# A Minibinder Sheet Against the Helices of a DUF2935 Protein

One glutamate on our target meets the starting binder in three ways: through side-chain packing, a hydrogen bond to the binder's backbone, and a salt bridge. It sits on a helix of a DUF2935 family protein from Natranaerovirga, facing a five-stranded minibinder of 73 residues. Every structure here, like every gain, loss or tie, is computed rather than measured.

The target: MFFSIYGGILPLRVLEEISFWKLQEKEHTTVILQTLEVLEPIYIQELERWHIDLAETEETANDYLRAYASPTNGRIFTLEELDPFIQHCFDQSNQFIIFLAEMINNSIVADIQRFAPIIVDHVIRESRYFVDITQKLIEGEVITFDPLDT

The starting binder: DDDYPFFFLRLRDIEDDDDGTQILTFYLFRDDDDDDDFYIVGVVKTTPDGTRTVEFYDEDGNLIDSYTFTRRV

Here is the predicted structure of the unmutated complex.
């Protein structure tokens, strides 16, 4: 997916990017939960909470997008209006990365399921990409997003 | 553009078969050094009785790892 930085469509493109990556992070929790069976119960419980919280953030992004798309009540948001939500998404993905790194470093799963570090590393790197994008937005930089979708 | 990541994990499908077994399929993609890109296919099957099988296949369809777990329903 490639973003234009011109004019009033930047907030729309930011919301679309947030919606996509929060969907991915939510789905990453599902993959981890279903593949890393020997995770300690505390990590399973935390991942289930992450799934809920990431799904709520995805839904919030989609609510904004629906407000943009309404043919009778359409609303154009500025980045300033979205700033608290952008900050939330940035903080959330940062905390998710920290959690995942701590989990894989402290769980016995890495000693038992040899693909566990590979799976978790992929998830961390993708969330880091999103964190880097949102950091640039918060800092007021001109950005270009993902030029390709899956 | 040059900073775009070359490896990712992508959930492809979650399906139920006729027996009620849930099948989750995902891909792991990685750009290897100067060699070709490669991917691994993960398949998770969860039967109604709580048995879960996690299988990993290479690009050629060879099974390269698997685990079977049983959970109480």
């Amino acid at each position: 997916m490639f973003f234009s930085i011109y004019g009033g469509i930047l907030p729309l493109r930011v919301l679309e990017e947030i919606s996509f990556w929060k969907l991915q992070e939510k789905e990453h929790t599902t993959v981890i939960l279903q593949t890393l069976e020997v995770l300690e119960p505390i990590y399973i419980q935390e991942l289930e909470r992450w799934h809920i919280d990431l799904a709520e953030t995805e839904e919030t992004a989609n609510d904004y997008l629906r407000a943009y798309a309404s043919p009778t009540n359409g609303r154009i948001f500025t980045l300033e209006e979205l700033d608290p939500f952008i900050q939330h998404c940035f903080d959330q993905s940062n905390q998710f990365i920290i959690f995942l790194a701590e989990m894989i470093n402290n769980s016995i799963v890495a000693d038992i399921q040899r693909f566990a570090p590979i799976i978790v590393d992929h998830v961390i790197r993708e969330s880091r990409y999103f964190v880097d994008i949102t950091q640039k937005l918060i800092e007021g930089e001109v950005i270009t997003f993902d030029p390709l979708d899956t | 553009d040059d900073d775009y990541p070359f490896f990712f994990l992508r959930l492809r499908d979650i399906e139920d078969d006729d027996d009620g077994t849930q099948i989750l399929t995902f891909y792991l993609f990685r750009d290897d050094d100067d060699d070709d890109d490669f991917y691994i296919v993960g398949v998770v099957k969860t039967t109604p009785d709580g048995t879960r099988t996690v299988e990993f296949y290479d690009e050629d369809g060879n099974l390269i790892d698997s685990y079977t777990f049983t959970r109480r329903v």

We compare each variant with the incumbent, the best design so far. All replacements are in the binder.

## Across the sheet

We begin with L11F+F29Y+D65E, and predicted affinity is lower. The new residues keep the old contacts: F11 with target E27 and V31, Y29 with target H122, and E65 with target R114 and F115. Binder I64, however, loses its backbone hydrogen bond to R114, perhaps disturbed by the longer acid next door.

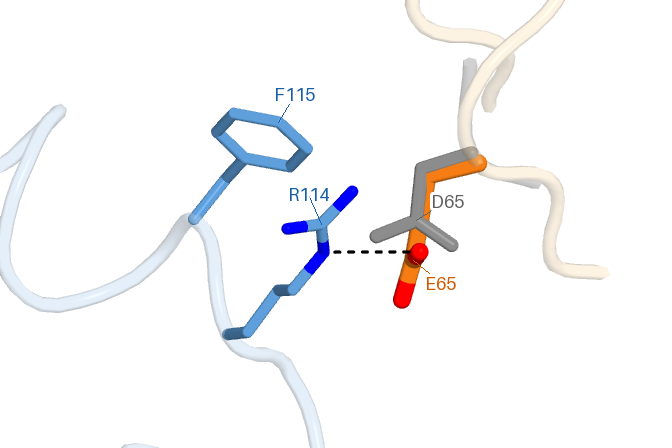
D65E beside target R114 and F115, with the old side chain gray, the new one orange and target residues blue. The close-ups each come from a single predicted structure, whose polar contacts are dashed; the text goes by what most predictions agree on, which may be fewer bonds.

L9T+L28Y+R30Q comes out far behind in the prediction. In the incumbent, L9 rests against target H28, V31 and I119, L28 lies on target I119 and H122, and R30 has no lasting partner. The variant cannot be placed reliably. Losing the leucines' hydrophobic fit is a plausible cause, though we cannot separate the replacements.

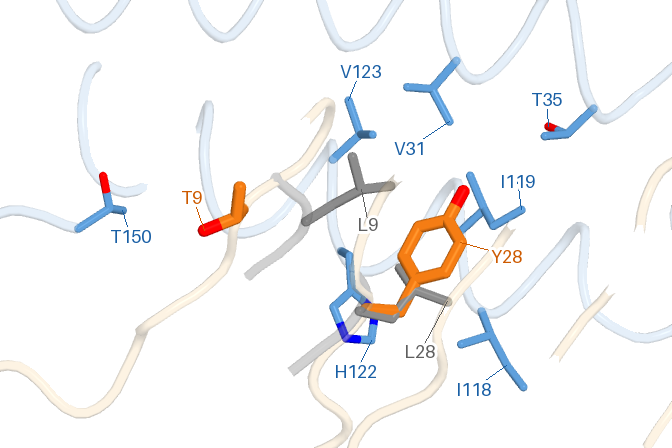
L9T+L28Y laid onto the earlier pose, near target V31, I119 and H122.

With L11F+R30S+D65E, the modelled interaction gets much weaker. Position 11, on the binder's first strand, lets go of target E27 and V31, and binder P5 leaves target Y129. E65 keeps its salt bridge and position 30 remains uninvolved, so suspicion falls on the bulkier F11.

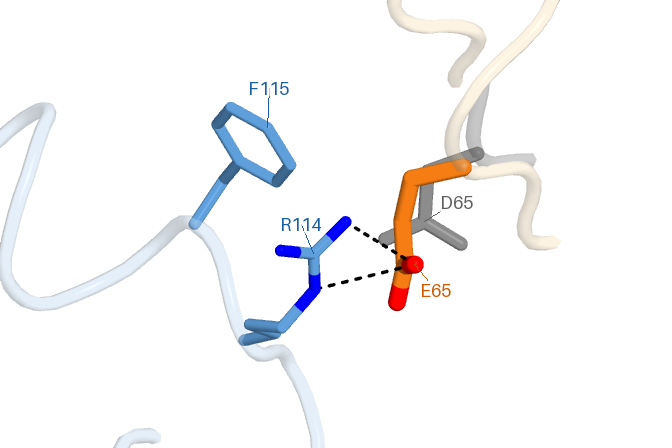
D65E with target R114 and F115.

## The fifth strand and the first

Y67H comes out ahead in the prediction and becomes the incumbent. On the fifth strand, the tyrosine leans on target Q113, whereas the smaller histidine only grazes I112 and Q113. Elsewhere, binder R10 picks up target Q24, while P5 loses target Y129. A smaller ring may let the sheet settle differently, but the local contacts do not explain the gain.

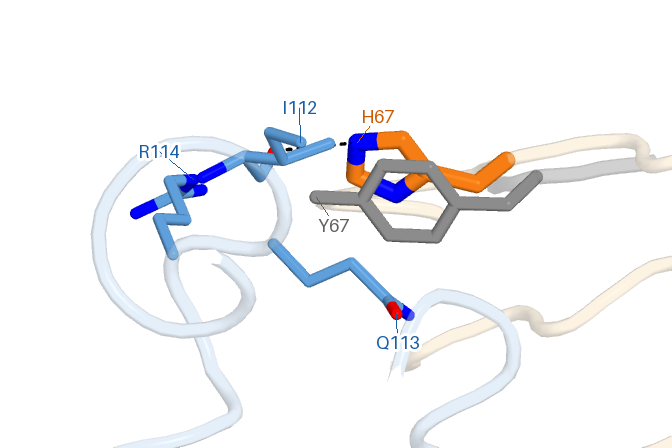
Y67H beside target I112, Q113 and R114.

For D1S+L11F+D13S, predicted affinity is much lower. Binder positions 1 and 13 have no steady partner before or after, but F11 again gives up the leucine's contacts. Its strand neighbours F7, L9 and R10 also shed packing, and a new salt bridge from binder D31 to target R125 evidently cannot compensate.

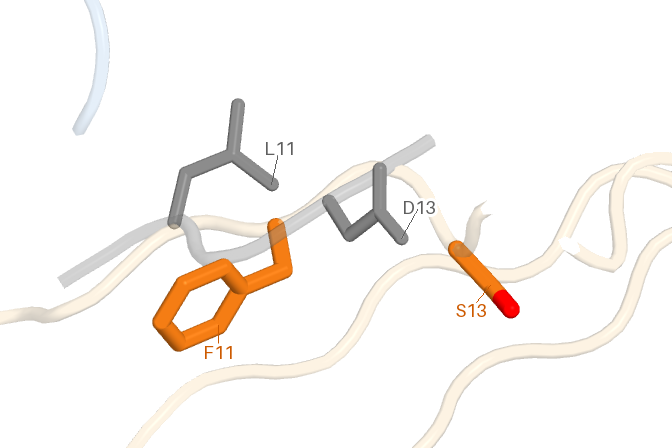
L11F+D13S, with the old binder laid onto the new pose and no target residue close enough to draw.

D1S+F7Y+F8R makes the modelled interaction stronger, and all three replacements join H67 in the incumbent. S1 stays clear of the target, and Y7 preserves the ring's packing on target H122 and R125. Where F8 only brushes target H122 and E126, R8 settles against E126, our opening glutamate, although binder L9 loses target I119. A positive side chain beside that acid may help, but its contribution is not isolated.

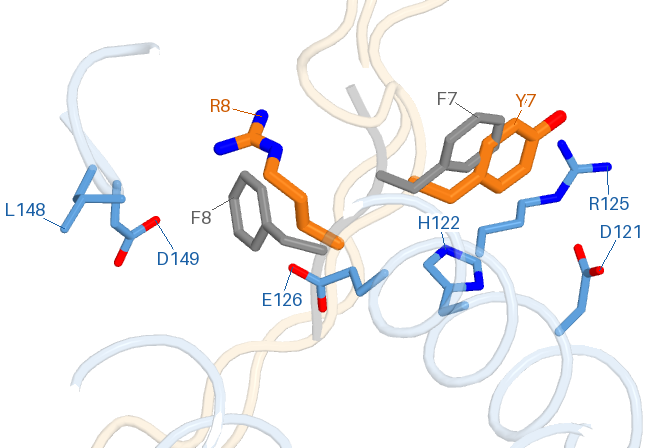
F7Y+F8R near target H122, R125 and E126.

Now L11F alone: it falls far behind in the prediction. The packing on target E27 and V31 disappears, along with the hydrogen bond from binder L9's backbone to target H28. Both side chains are hydrophobic, so the likely problem is shape, with a rigid ring fitting poorly where a branched leucine sits.

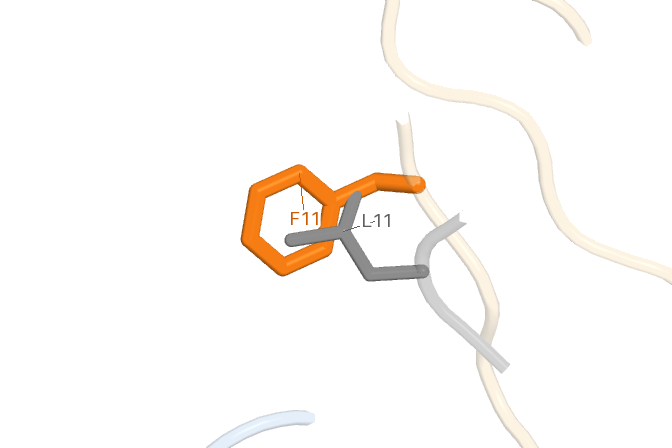
L11F, with the old binder laid onto the new pose and no target residue within drawing range.

D65E by itself lowers predicted affinity. In this incumbent, D65 touches only target F115, while the longer glutamate also forms a salt bridge with R114. Yet backbone hydrogen bonds vanish from binder I64 to target R114 and from binder F29 to target H122. The new charge pair seems to cost more than it returns.

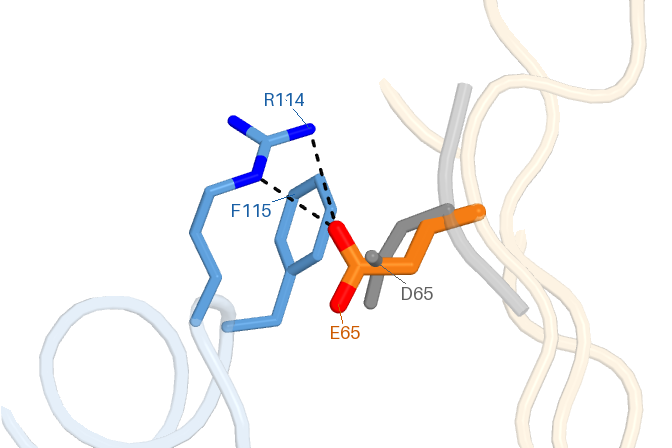
D65E alongside target R114 and F115.

Y7E leaves the modelled interaction much weaker. The tyrosine lies against target H122 and R125, but the glutamate merely skims target E126, and binder L28 loses target I119. Removing a broad ring and bringing like charges together probably both hurt.

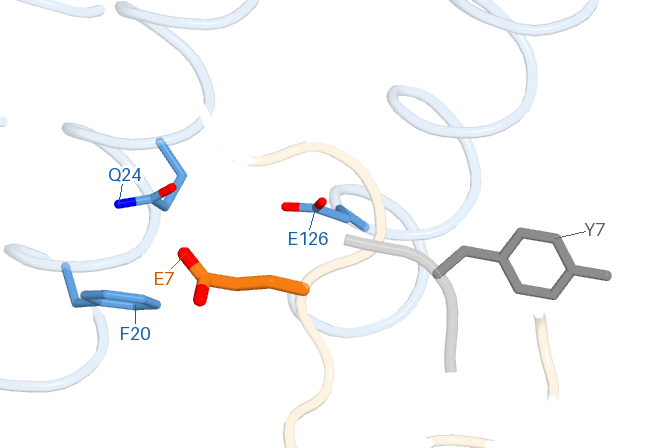
Y7E with target F20, Q24 and E126, the old binder laid onto the new pose.

## In and around the sheet's contact face

F29Y leaves predicted affinity about the same, so the incumbent stays. This second-strand residue hydrogen-bonds to target H122 through its backbone either way, which presumably makes the added hydroxyl unimportant.

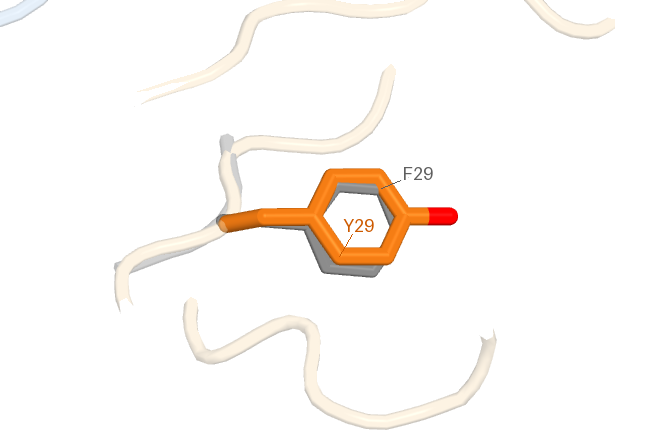
F29Y, with no target residue near enough to draw.

I14L comes out far behind in the prediction. Neither side chain holds a target contact, yet along the same first strand, Y7 loses target H122 and R125, and R10 loses its salt bridge to target E126. The altered branching may shift the strand, but no direct contact explains the result.

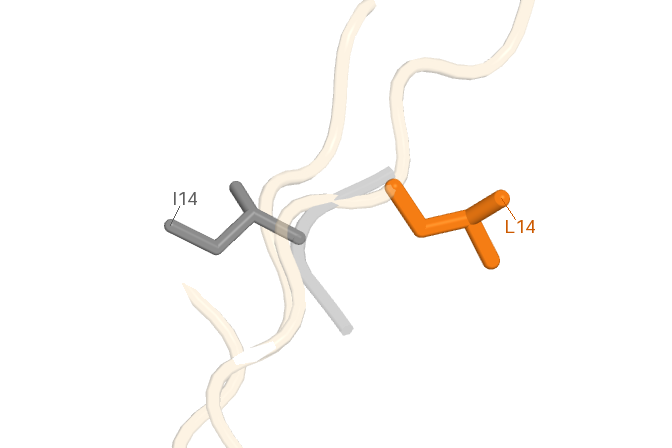
I14L, with the old binder laid onto the new pose and no target residue close enough to show.

Predicted affinity is much lower for L11F+D49S+D65E. F11 retains target V31 but not E27, loop position 49 stays out of contact, and E65 gains a salt bridge and a hydrogen bond with target R114. Meanwhile, binder Y7 loses its packing and L9 its bond to target H28. Gains on the fifth strand apparently cannot rescue a disturbed first strand.

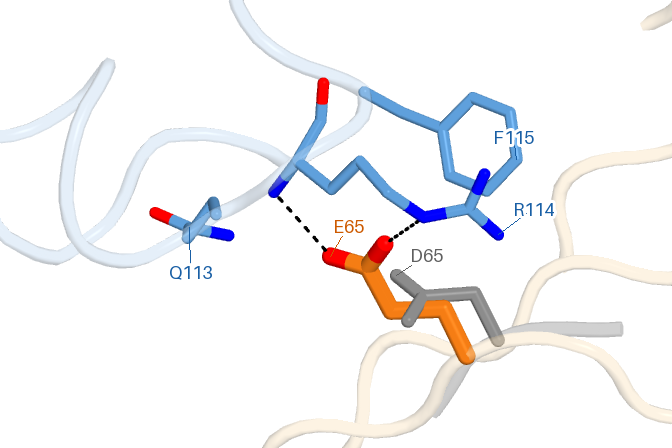
D65E near target Q113, R114 and F115.

## The N-terminal loop and the hydrophobic centre

With S1A+Y4F+F56H, the modelled interaction gets far weaker, and no dependable pose emerges. The incumbent's S1 has no steady partner, but Y4 touches target Y129 and D146 and hydrogen-bonds to the backbone of D149. On the fourth strand, F56 covers target F115 and I119. Removing the tyrosine's hydroxyl could matter, as could putting a polar histidine on that oily patch.

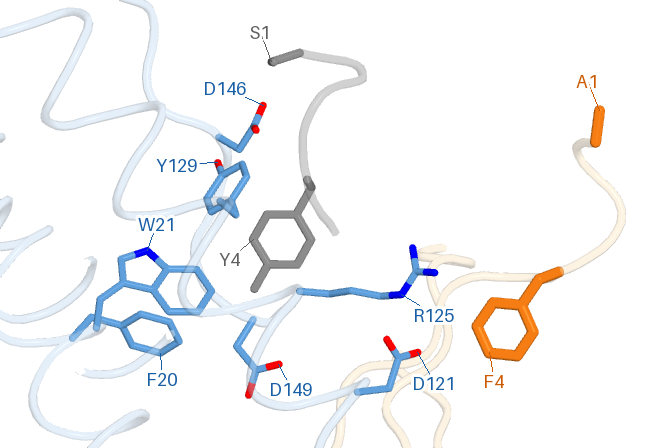
S1A+Y4F laid onto the earlier pose, with target residues including Y129, D146 and D149.

I40T finishes roughly level in the prediction and is not kept. The smaller, more polar threonine still reaches target F115 from the third strand, which may explain the tolerance. Binder R71 loses its salt bridge to target E37 at little apparent cost.

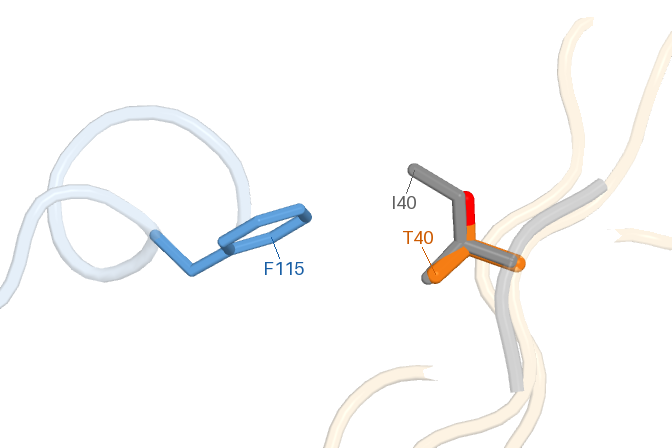
I40T beside target F115.

D65N sharply lowers predicted affinity. Asparagine touches target F115 just as aspartate does, but binder F29 loses its backbone bond to target H122, which bonds to binder Y39 instead. Negative charge near target R114 may matter, although the glutamate result suggests that length matters too.

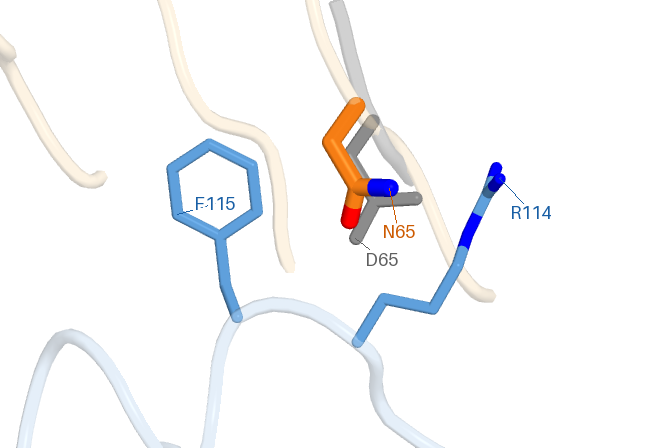
D65N with target R114 and F115.

Y4N+P5G+L9A lands far behind in the prediction. The two loop positions release target E126, Y129, D146 and D149. A9 keeps the backbone bonds to target H28 and E126 but loses the leucine's packing on H28 and V31, and binder R10's salt bridge also breaks. Backbone bonds appear insufficient without side chains filling the space around them.

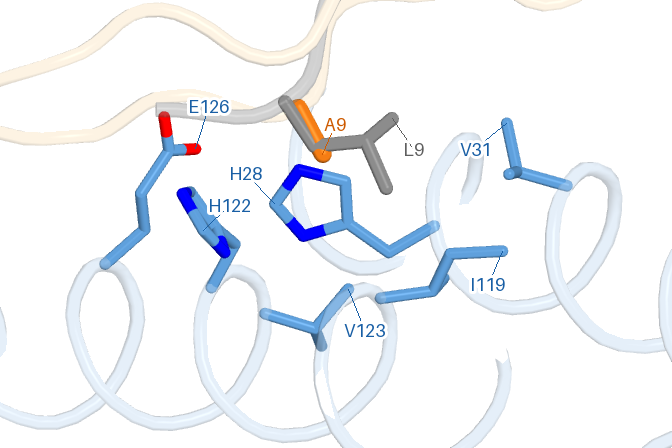
L9A among target H28, V31, I119 and E126.

Y7W+L28N+I40L makes the modelled interaction much weaker, leaving no trustworthy placement. In the incumbent, these positions cover target H122, R125, I119 and F115. A polar asparagine facing I119 is a reasonable suspect, but the larger tryptophan or the reshaped position 40 could contribute.

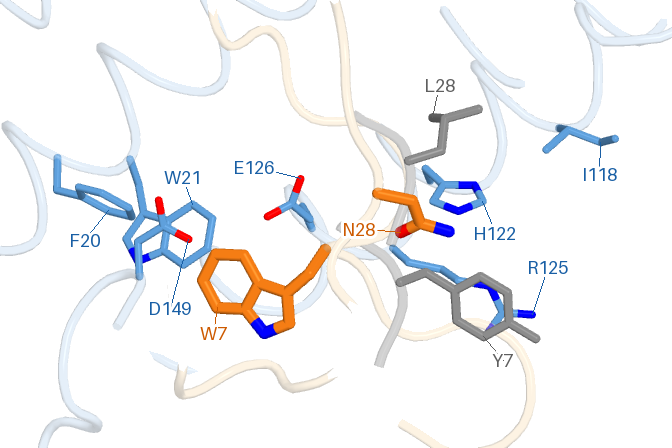
Y7W+L28N laid onto the earlier pose, near target I118, H122, R125 and E126.

## The whole interface

The best design carries D1S+F7Y+F8R+Y67H. It comes out far ahead of the start in the prediction, with a confidently modelled interface.

Its sequence: SDDYPFYRLRLRDIEDDDDGTQILTFYLFRDDDDDDDFYIVGVVKTTPDGTRTVEFYDEDGNLIDSHTFTRRV

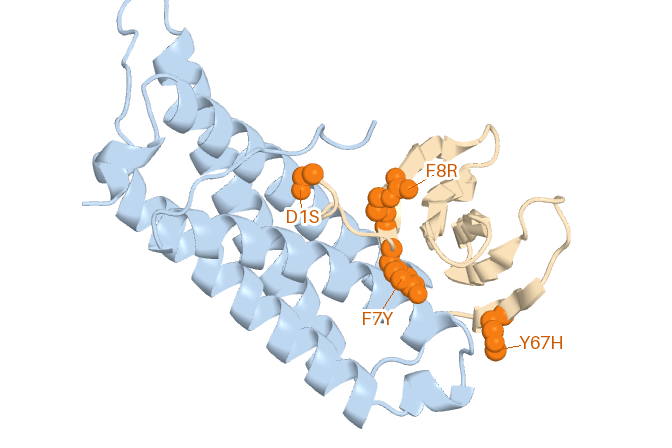
The final complex, with the target pale blue, the binder pale orange and side chains that differ from the start as orange spheres.

So what does this target want? The predictions favor a closely fitted first strand. That means a phenylalanine or tyrosine at binder position 7 against target H122 and R125, leucines at 9 and 11 over target V31, and arginines at 8 and 10 beside target E126. Position 9 also supplies backbone bonds to target H28 and E126.

They also favor keeping binder Y4 and P5 against target Y129, and hydrophobic L28 and F56 around target I119, though that evidence, like the evidence for positions 8 and 9, comes from combined replacements. Binder R10 and F26 make contacts but are never varied. On the fifth strand, the predictions prefer aspartate at 65 and histidine at 67. Elsewhere, they tolerate tyrosine at 29 and threonine at 40.

What they disfavor in the binder is phenylalanine at 11, glutamate at 7, leucine at 14, and any trade like D65E, where a new salt bridge comes at the price of existing backbone hydrogen bonds.